# Antibody design against an ABM domain protein

The target is an ABM domain-containing protein from Flavobacteriia.

Target sequence: MFVRIVKMSFQPEKIEEFLNNFNSKKEFIRNSPGCRLLELYRDKTNPDIFFTYSYWDTEQDLENYRSSDLFKGVWAQTKALFNAKPLAWSVDKVDSLK

Starting antibody Fv, numbered sequentially along each chain: VH: EVQLQQSGAEIVRSGASVKLSCAASGFTDGSLFAHWVKQRPEQGLEWIGWILPSYGFTAYAPKFQGKATMTADTSSNTAYLQLSRLTSEDTAVYFCNGRTYIPGGGVQQYWGQGTTLTVSS VL: DVLMTQTPLSLPVSLGDQASISCRSSQSLLDSNGDNYLEWYLQKPGQSPKLLIYKASNRFSGVPDRFSGSGSGTDFTLKISRVEAEDLGVYYCFQRMHSNRTFGGGTKLEIK

The two are predicted to dock like this:
Amino acid sequence: MFVRIVKMSFQPEKIEEFLNNFNSKKEFIRNSPGCRLLELYRDKTNPDIFFTYSYWDTEQDLENYRSSDLFKGVWAQTKALFNAKPLAWSVDKVDSLK
Amino acid sequence: EVQLQQSGAEIVRSGASVKLSCAASGFTDGSLFAHWVKQRPEQGLEWIGWILPSYGFTAYAPKFQGKATMTADTSSNTAYLQLSRLTSEDTAVYFCNGRTYIPGGGVQQYWGQGTTLTVSS
Amino acid sequence: DVLMTQTPLSLPVSLGDQASISCRSSQSLLDSNGDNYLEWYLQKPGQSPKLLIYKASNRFSGVPDRFSGSGSGTDFTLKISRVEAEDLGVYYCFQRMHSNRTFGGGTKLEIK
């Protein structure tokens, strides 16, 4: 299991559209094979910046999702709303305290 | 059909706080943005901000930073506008406006009936 | 802040006249996709505002086709081809291109 982090920055006028689109697709994304968690965060200082955190069983599961029609549709909609190039990371959980 | 019911008129002393409400009934799944709009006589309309109750995300007009606080209760489908340190400038009608987007690029809007706030000295 | 300037402030008409209302923005409302984030609202006496036009030219559901919006960037126009009694009230333009959303000052459409 690993974590996928995506940082996105939006045109201010597109934030409502982004949130509405994410709300409509989040359940389908979360139910993708190998997805164990999907969270959306907003930067506390810059309201245009959002993050997704998702947990995936394997890198192949993430790649299968990223090749899917679901992802292609979601990304095409979301990509048009950015005001800066998105950044993404696949990371291992090094430590976790409850 | 979605309907927005706002709380009743308020008369409140200068310096106090007030909390106005906007309850949604009918179809709602927490995806309805709640916008707040202020209308003073002969001053027109001013946008205060929006809240998305499902996430608790907000945006405020700079003029209302520190004056207005938007919150929501998803269990009751109710959005709230709290106004602090009231002055005569806050005497106005306050509208809530529910907004969502439909597939294909359309939009849906719903308006509450407005709440009259009177700030007395 | 984005200043929205409406003209005229008052527009007296006879029923059946064409009416034209102008809205000018101090900053462009045009996005990178060619959409203009300008809306038109009507507020009838004693009522809440109602959306008429979104993205400068699209009629909202249930709005009669006698209402039309046009313009791009900073200059926008709302036209009513034949004014009816139900069209009387105050018209507002509203921009949502920029984080601080702002209304125009309003145009009162009234009978001569």

All structures and binding outcomes here are computed predictions, not measurements.

## The heavy-chain loops around target Leu19

The first design makes heavy W50Q+Y55D+F57Q and light R96H in the starting antibody, our baseline. The original aromatic rings all touch target Leu19, and light Arg96 forms a salt bridge with target Glu16. The predicted effect is negative. No reliable pose emerges, plausibly because nonpolar cover and a charge pair are removed together.

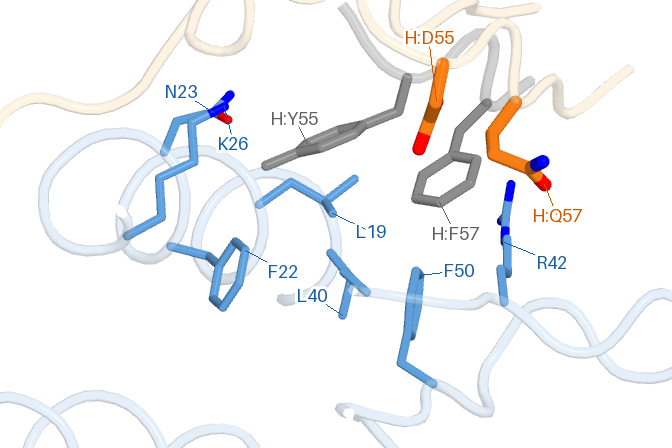
Heavy Y55D+F57Q overlaid on the baseline pose near target Leu19 and Arg42, with old side chains gray, new ones orange and target residues blue. Here and below, any dashes link polar atoms that lie close in one sampled model; a bond that most other predictions lack is treated as absent in the text.

Next comes heavy S31N+F33A+Y55F+F57L. Heavy Ser31 grazes target Asn20 and Asn23, while the rings surround target Leu19. The calculation disfavors this design and leaves its contacts uncertain. The smaller alanine and leucine may leave gaps.

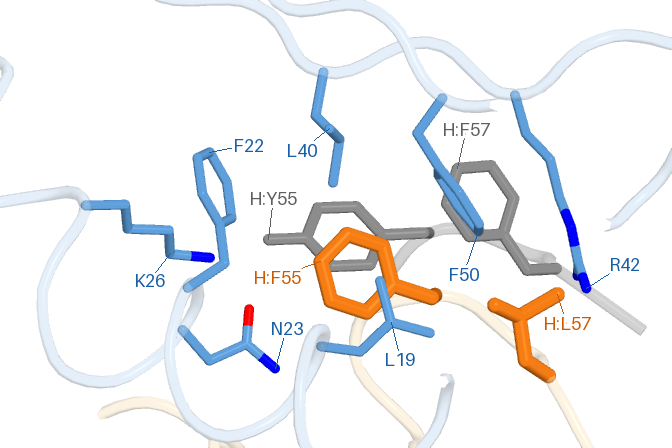
Heavy Y55F+F57L near target Leu19, Asn23 and Phe50.

In heavy F57Y+T58D+R99H with light M97R, the original residues meet target Phe50, Arg42 (through the binder's backbone), Glu16 (marginally) and Glu13, respectively. The modelled interaction gets weaker. Without a dependable structure, the cause stays open.

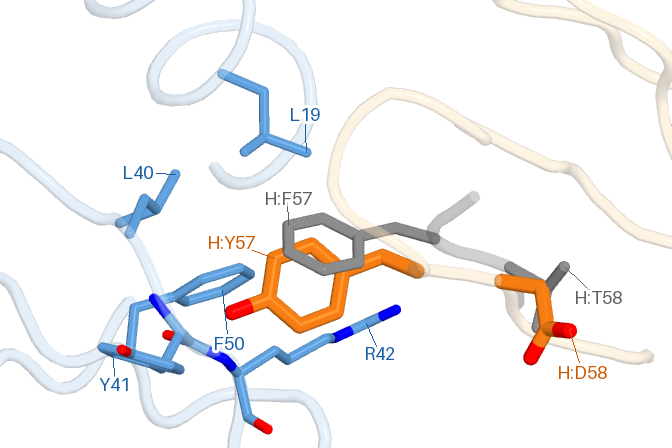
Heavy F57Y+T58D overlaid on the baseline pose near target Arg42 and Phe50.

Heavy F33H+L52F+F57D with light R101L replaces neighbors of target Leu19 and another arginine paired with target Glu16. The design is disfavored, and its placement is unclear. Losing the salt bridge and putting aspartate against nonpolar surface could both be costly.

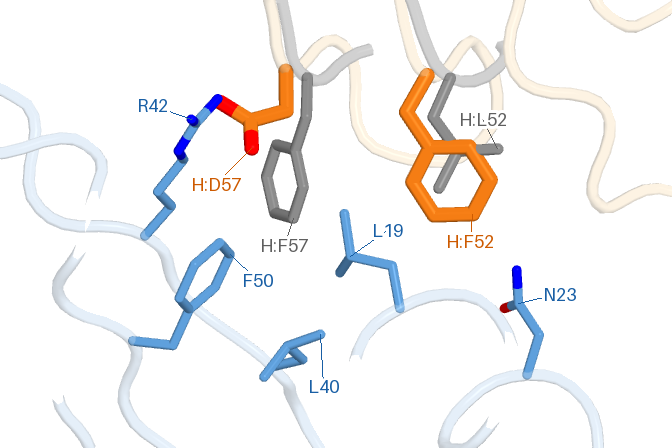
Heavy L52F+F57D overlaid on the baseline pose near target Leu19 and Phe50.

Heavy F33Y+Y55D+F57Y+R99Y changes rings resting on target Leu19 and an arginine skimming target Glu16. The predicted effect is negative, so the starting antibody remains the baseline. New contacts are unresolved, but added polar groups may suit the leucine poorly.

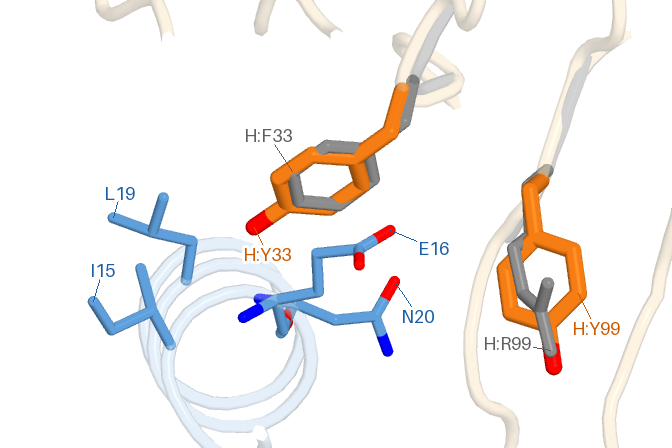
Heavy F33Y+R99Y overlaid on the baseline pose near target Glu16 and Leu19.

Now consider heavy L52F+Y55F with light M97F. Both heavy residues touch target Leu19, the tyrosine also hydrogen-bonds to target Asn23, and light Met97 lies against target Glu13. The modelled interaction gets stronger, and this becomes the baseline.

Heavy Phe52 now reaches target Asn23. Heavy Phe55 gives up the hydrogen bond but adds target Phe22 and Lys26, while light Phe97 stays on target Glu13. Elsewhere, heavy Phe57 gains target Leu40, and light Tyr37 stops packing against target Lys14. Broader packing along the helix probably helps, although no change is isolated.

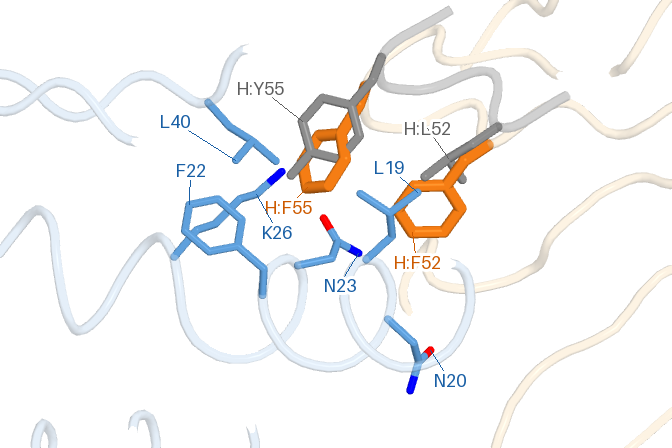
Heavy L52F+Y55F near target Leu19, Phe22, Asn23 and Lys26.

## The helix face and its rim

Heavy S31T+W50L+T58S alters a rim serine near target Asn20, the tryptophan over target Glu16 and Leu19, and the threonine whose backbone bonds to target Arg42. The calculation strongly disfavors it and finds no trustworthy pose. Since the other changes are conservative, losing the broad indole ring is the likeliest cause.

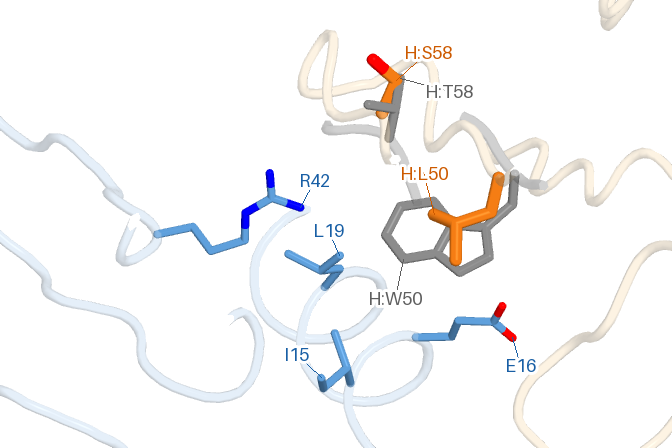
Heavy W50L+T58S near target Glu16, Leu19 and Arg42.

The next design combines heavy G30L+F52T+F55V with light Y37R. The glycine brushes target Asn23, the phenylalanines cover target Leu19 and Asn23, and the tyrosine touches target Glu13. The modelled interaction gets much weaker. The geometry is uncertain, but short, branched side chains probably cannot match the rings' reach.

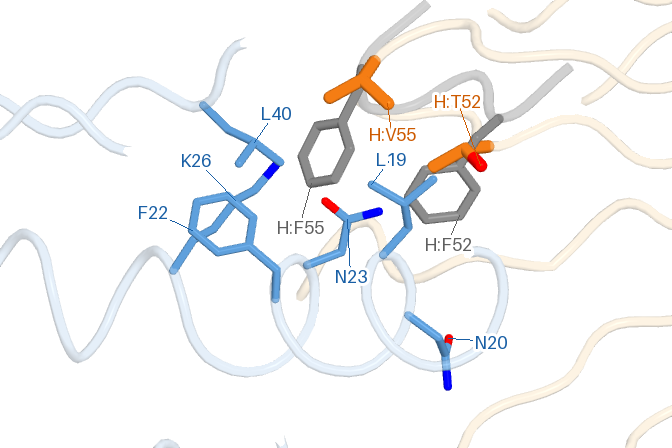
Heavy F52T+F55V near target Leu19, Phe22 and Asn23.

Heavy F55V+Y101I comes with light D31G. Heavy Phe55 lies along the helix, heavy Tyr101 touches target Asn20 and hydrogen-bonds to target Glu16, and light Asp31 pairs with target Lys14. The predicted effect is strongly negative, with no settled pose. Lost aromatic surface may again be responsible.

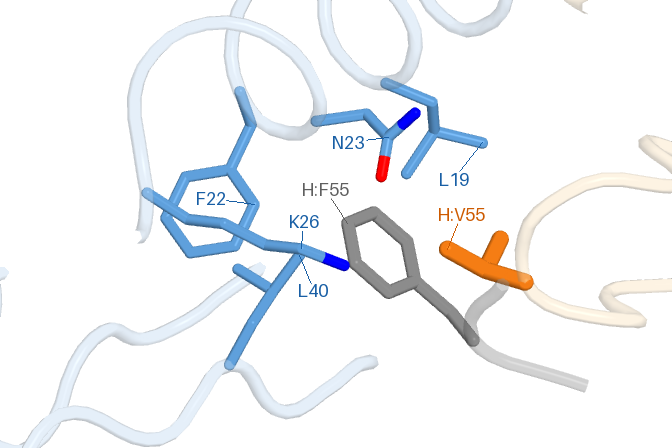
Heavy F55V near target Leu19, Phe22 and Lys26.

With heavy D29P+F33H+Y101R, the changes fall on an aspartate grazing target Asn23 and on rings contacting target Glu16. This design is heavily disfavored and cannot be placed reliably. Arginine could complement glutamate, but lost packing or a proline-constrained loop may outweigh any attraction.

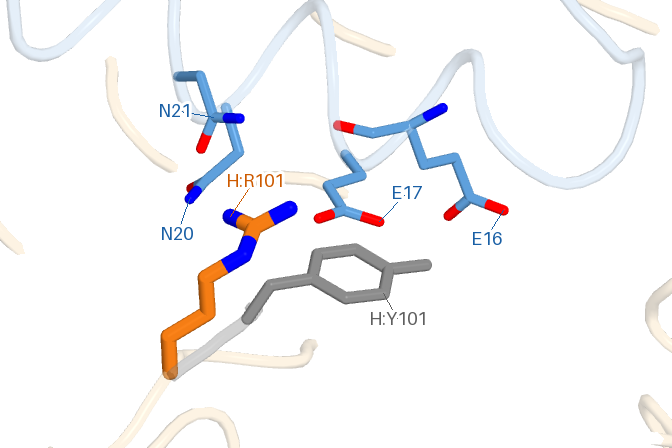
Heavy Y101R overlaid on the baseline pose near target Glu16 and Asn20.

In heavy L32F+S54A+Q108L, the serine brushes target Asn23 and Lys26, while the other residues make no consistent contact. The predicted effect is about neutral, and the baseline stays. Heavy Ala54 still skims target Asn23 and the others remain unengaged, which probably explains the tolerance.

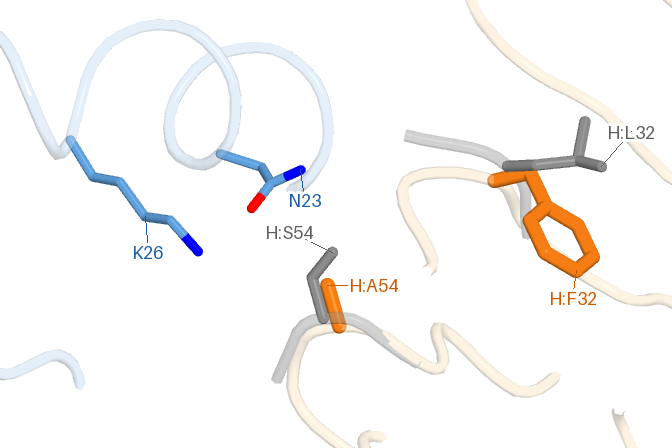
Heavy L32F+S54A, shown with target Asn23 and Lys26.

Heavy F52L+F55Q+Y101F with light Y37W changes the rings over target Leu19 and the tyrosines against target Glu16 and Glu13. The modelled interaction becomes far weaker, and its contacts are unclear. Leucine at heavy 52 supports a defined interface in the starting antibody, so suspicion falls more on the polar glutamine, the missing hydroxyl or the bulky tryptophan.

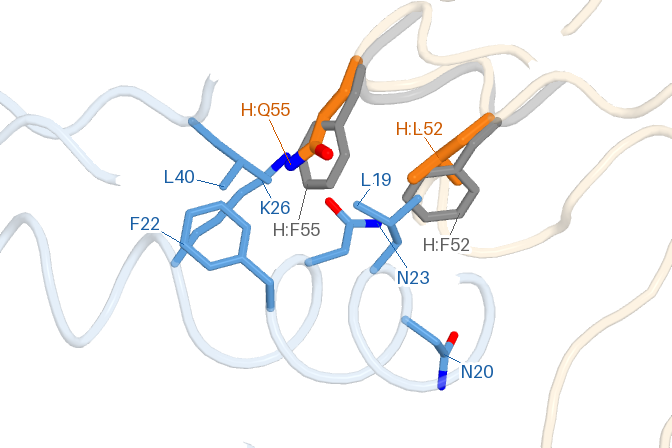
Heavy F52L+F55Q near target Leu19, Phe22 and Asn23.

Heavy D29N+H35F+W50N replaces the aspartate near target Asn23, a histidine hydrogen-bonded to target Glu16, and the tryptophan covering that glutamate. The calculation strongly disfavors it, giving no dependable arrangement. Phenylalanine cannot supply the hydrogen bond, and asparagine probably covers too little surface.

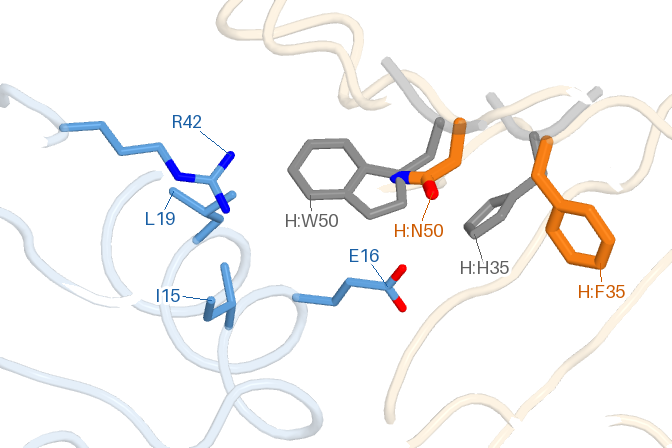
Heavy H35F+W50N near target Ile15, Glu16 and Leu19.

## The flanks at target Glu13 and Arg42

Take heavy S31G+F57Y with light D31S. Heavy Ser31 grazes the helix, and heavy Phe57 touches target Leu19, Leu40, Arg42 and Phe50. Light Asp31 pairs with target Lys14 but sits near the like charge of target Glu13. The modelled interaction is essentially unchanged, so the baseline holds.

Light Ser31 hydrogen-bonds to target Gln11 and Glu13, heavy Tyr57 loses the leucine contacts, and heavy Phe33 gains target Asn20. Gains and losses may cancel.

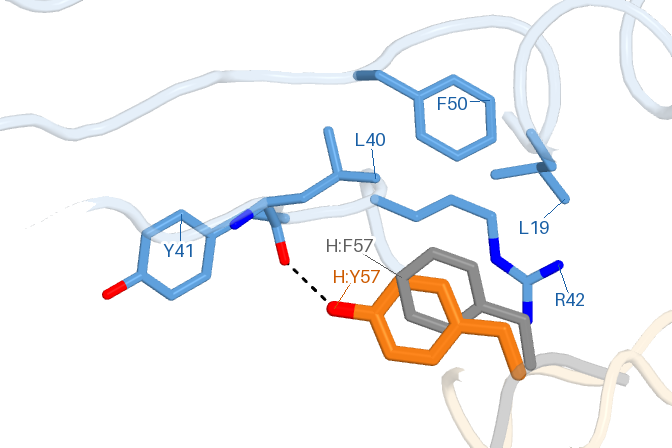
Heavy F57Y near target Leu19, Arg42 and Phe50.

Heavy S54A+F57I+P103D with light D31N revisits that phenylalanine and aspartate, along with the serine near target Asn23 and a proline lacking steady contact. The predicted effect is strongly positive, making this the baseline.

Heavy Ile57 keeps target Leu19, Arg42 and Phe50, although it and heavy Phe55 lose target Leu40. Heavy Ala54 stays marginal, heavy Asp103 finds no lasting partner, and light Asn31 only skims target Gln11, Glu13 and Lys14. Relief of repulsion from target Glu13 may contribute, but light D31S also removes that charge with no net gain in its design. The contacts do not explain so large an improvement.

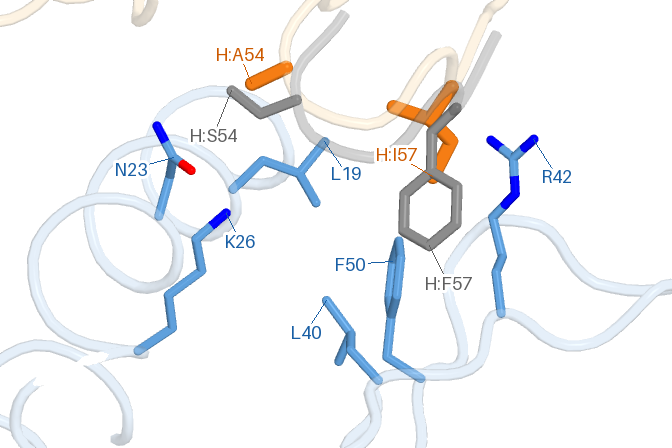
Heavy S54A+F57I near target Leu19, Asn23, Arg42 and Phe50.

Heavy A54S with light N33S+F97M restores two starting residues, at positions facing target Asn23 and Glu13, and changes an asparagine grazing target Lys14 and Ala80. The calculation shows no real preference, and the baseline is kept. Light Ser33 has no steady contact, while both restored residues keep their partners, suggesting that these positions are permissive.

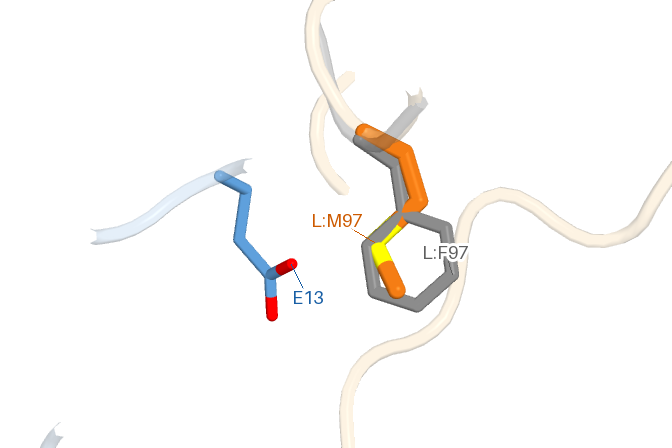
Light F97M beside target Glu13.

## The whole interface

The best design carries heavy L52F+S54A+Y55F+F57I+P103D and light D31N+M97F. Its modelled interaction is far stronger than the starting antibody's, and its interface is predicted with confidence.

Final sequence: VH: EVQLQQSGAEIVRSGASVKLSCAASGFTDGSLFAHWVKQRPEQGLEWIGWIFPAFGITAYAPKFQGKATMTADTSSNTAYLQLSRLTSEDTAVYFCNGRTYIDGGGVQQYWGQGTTLTVSS VL: DVLMTQTPLSLPVSLGDQASISCRSSQSLLNSNGDNYLEWYLQKPGQSPKLLIYKASNRFSGVPDRFSGSGSGTDFTLKISRVEAEDLGVYYCFQRFHSNRTFGGGTKLEIK

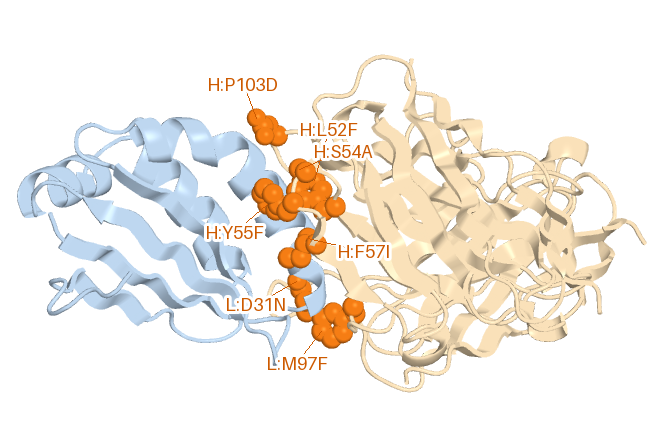
The final complex, with the target pale blue, the binder pale orange and side chains that differ from the start as orange spheres.

The predictions favor nonpolar cover around target Leu19: aromatic rings at heavy 33, 50, 52 and 55, and a hydrophobic residue such as isoleucine at heavy 57. Alongside, the backbone of heavy Thr58 bonds to target Arg42. For target Glu16, the favored designs keep a hydrogen bond from heavy His35, salt bridges from light Arg96 and Arg101, and the ring of heavy Tyr101. Near target Glu13 and Lys14, they retain light Tyr37 and accept a neutral polar residue at light 31 and phenylalanine or methionine at light 97.

The calculation disfavors combinations that swap the central rings for small or polar side chains, put charge beside target Leu19, or remove partners of target Glu16. Because every design combines changes, these preferences are firmer for patches than for single residues.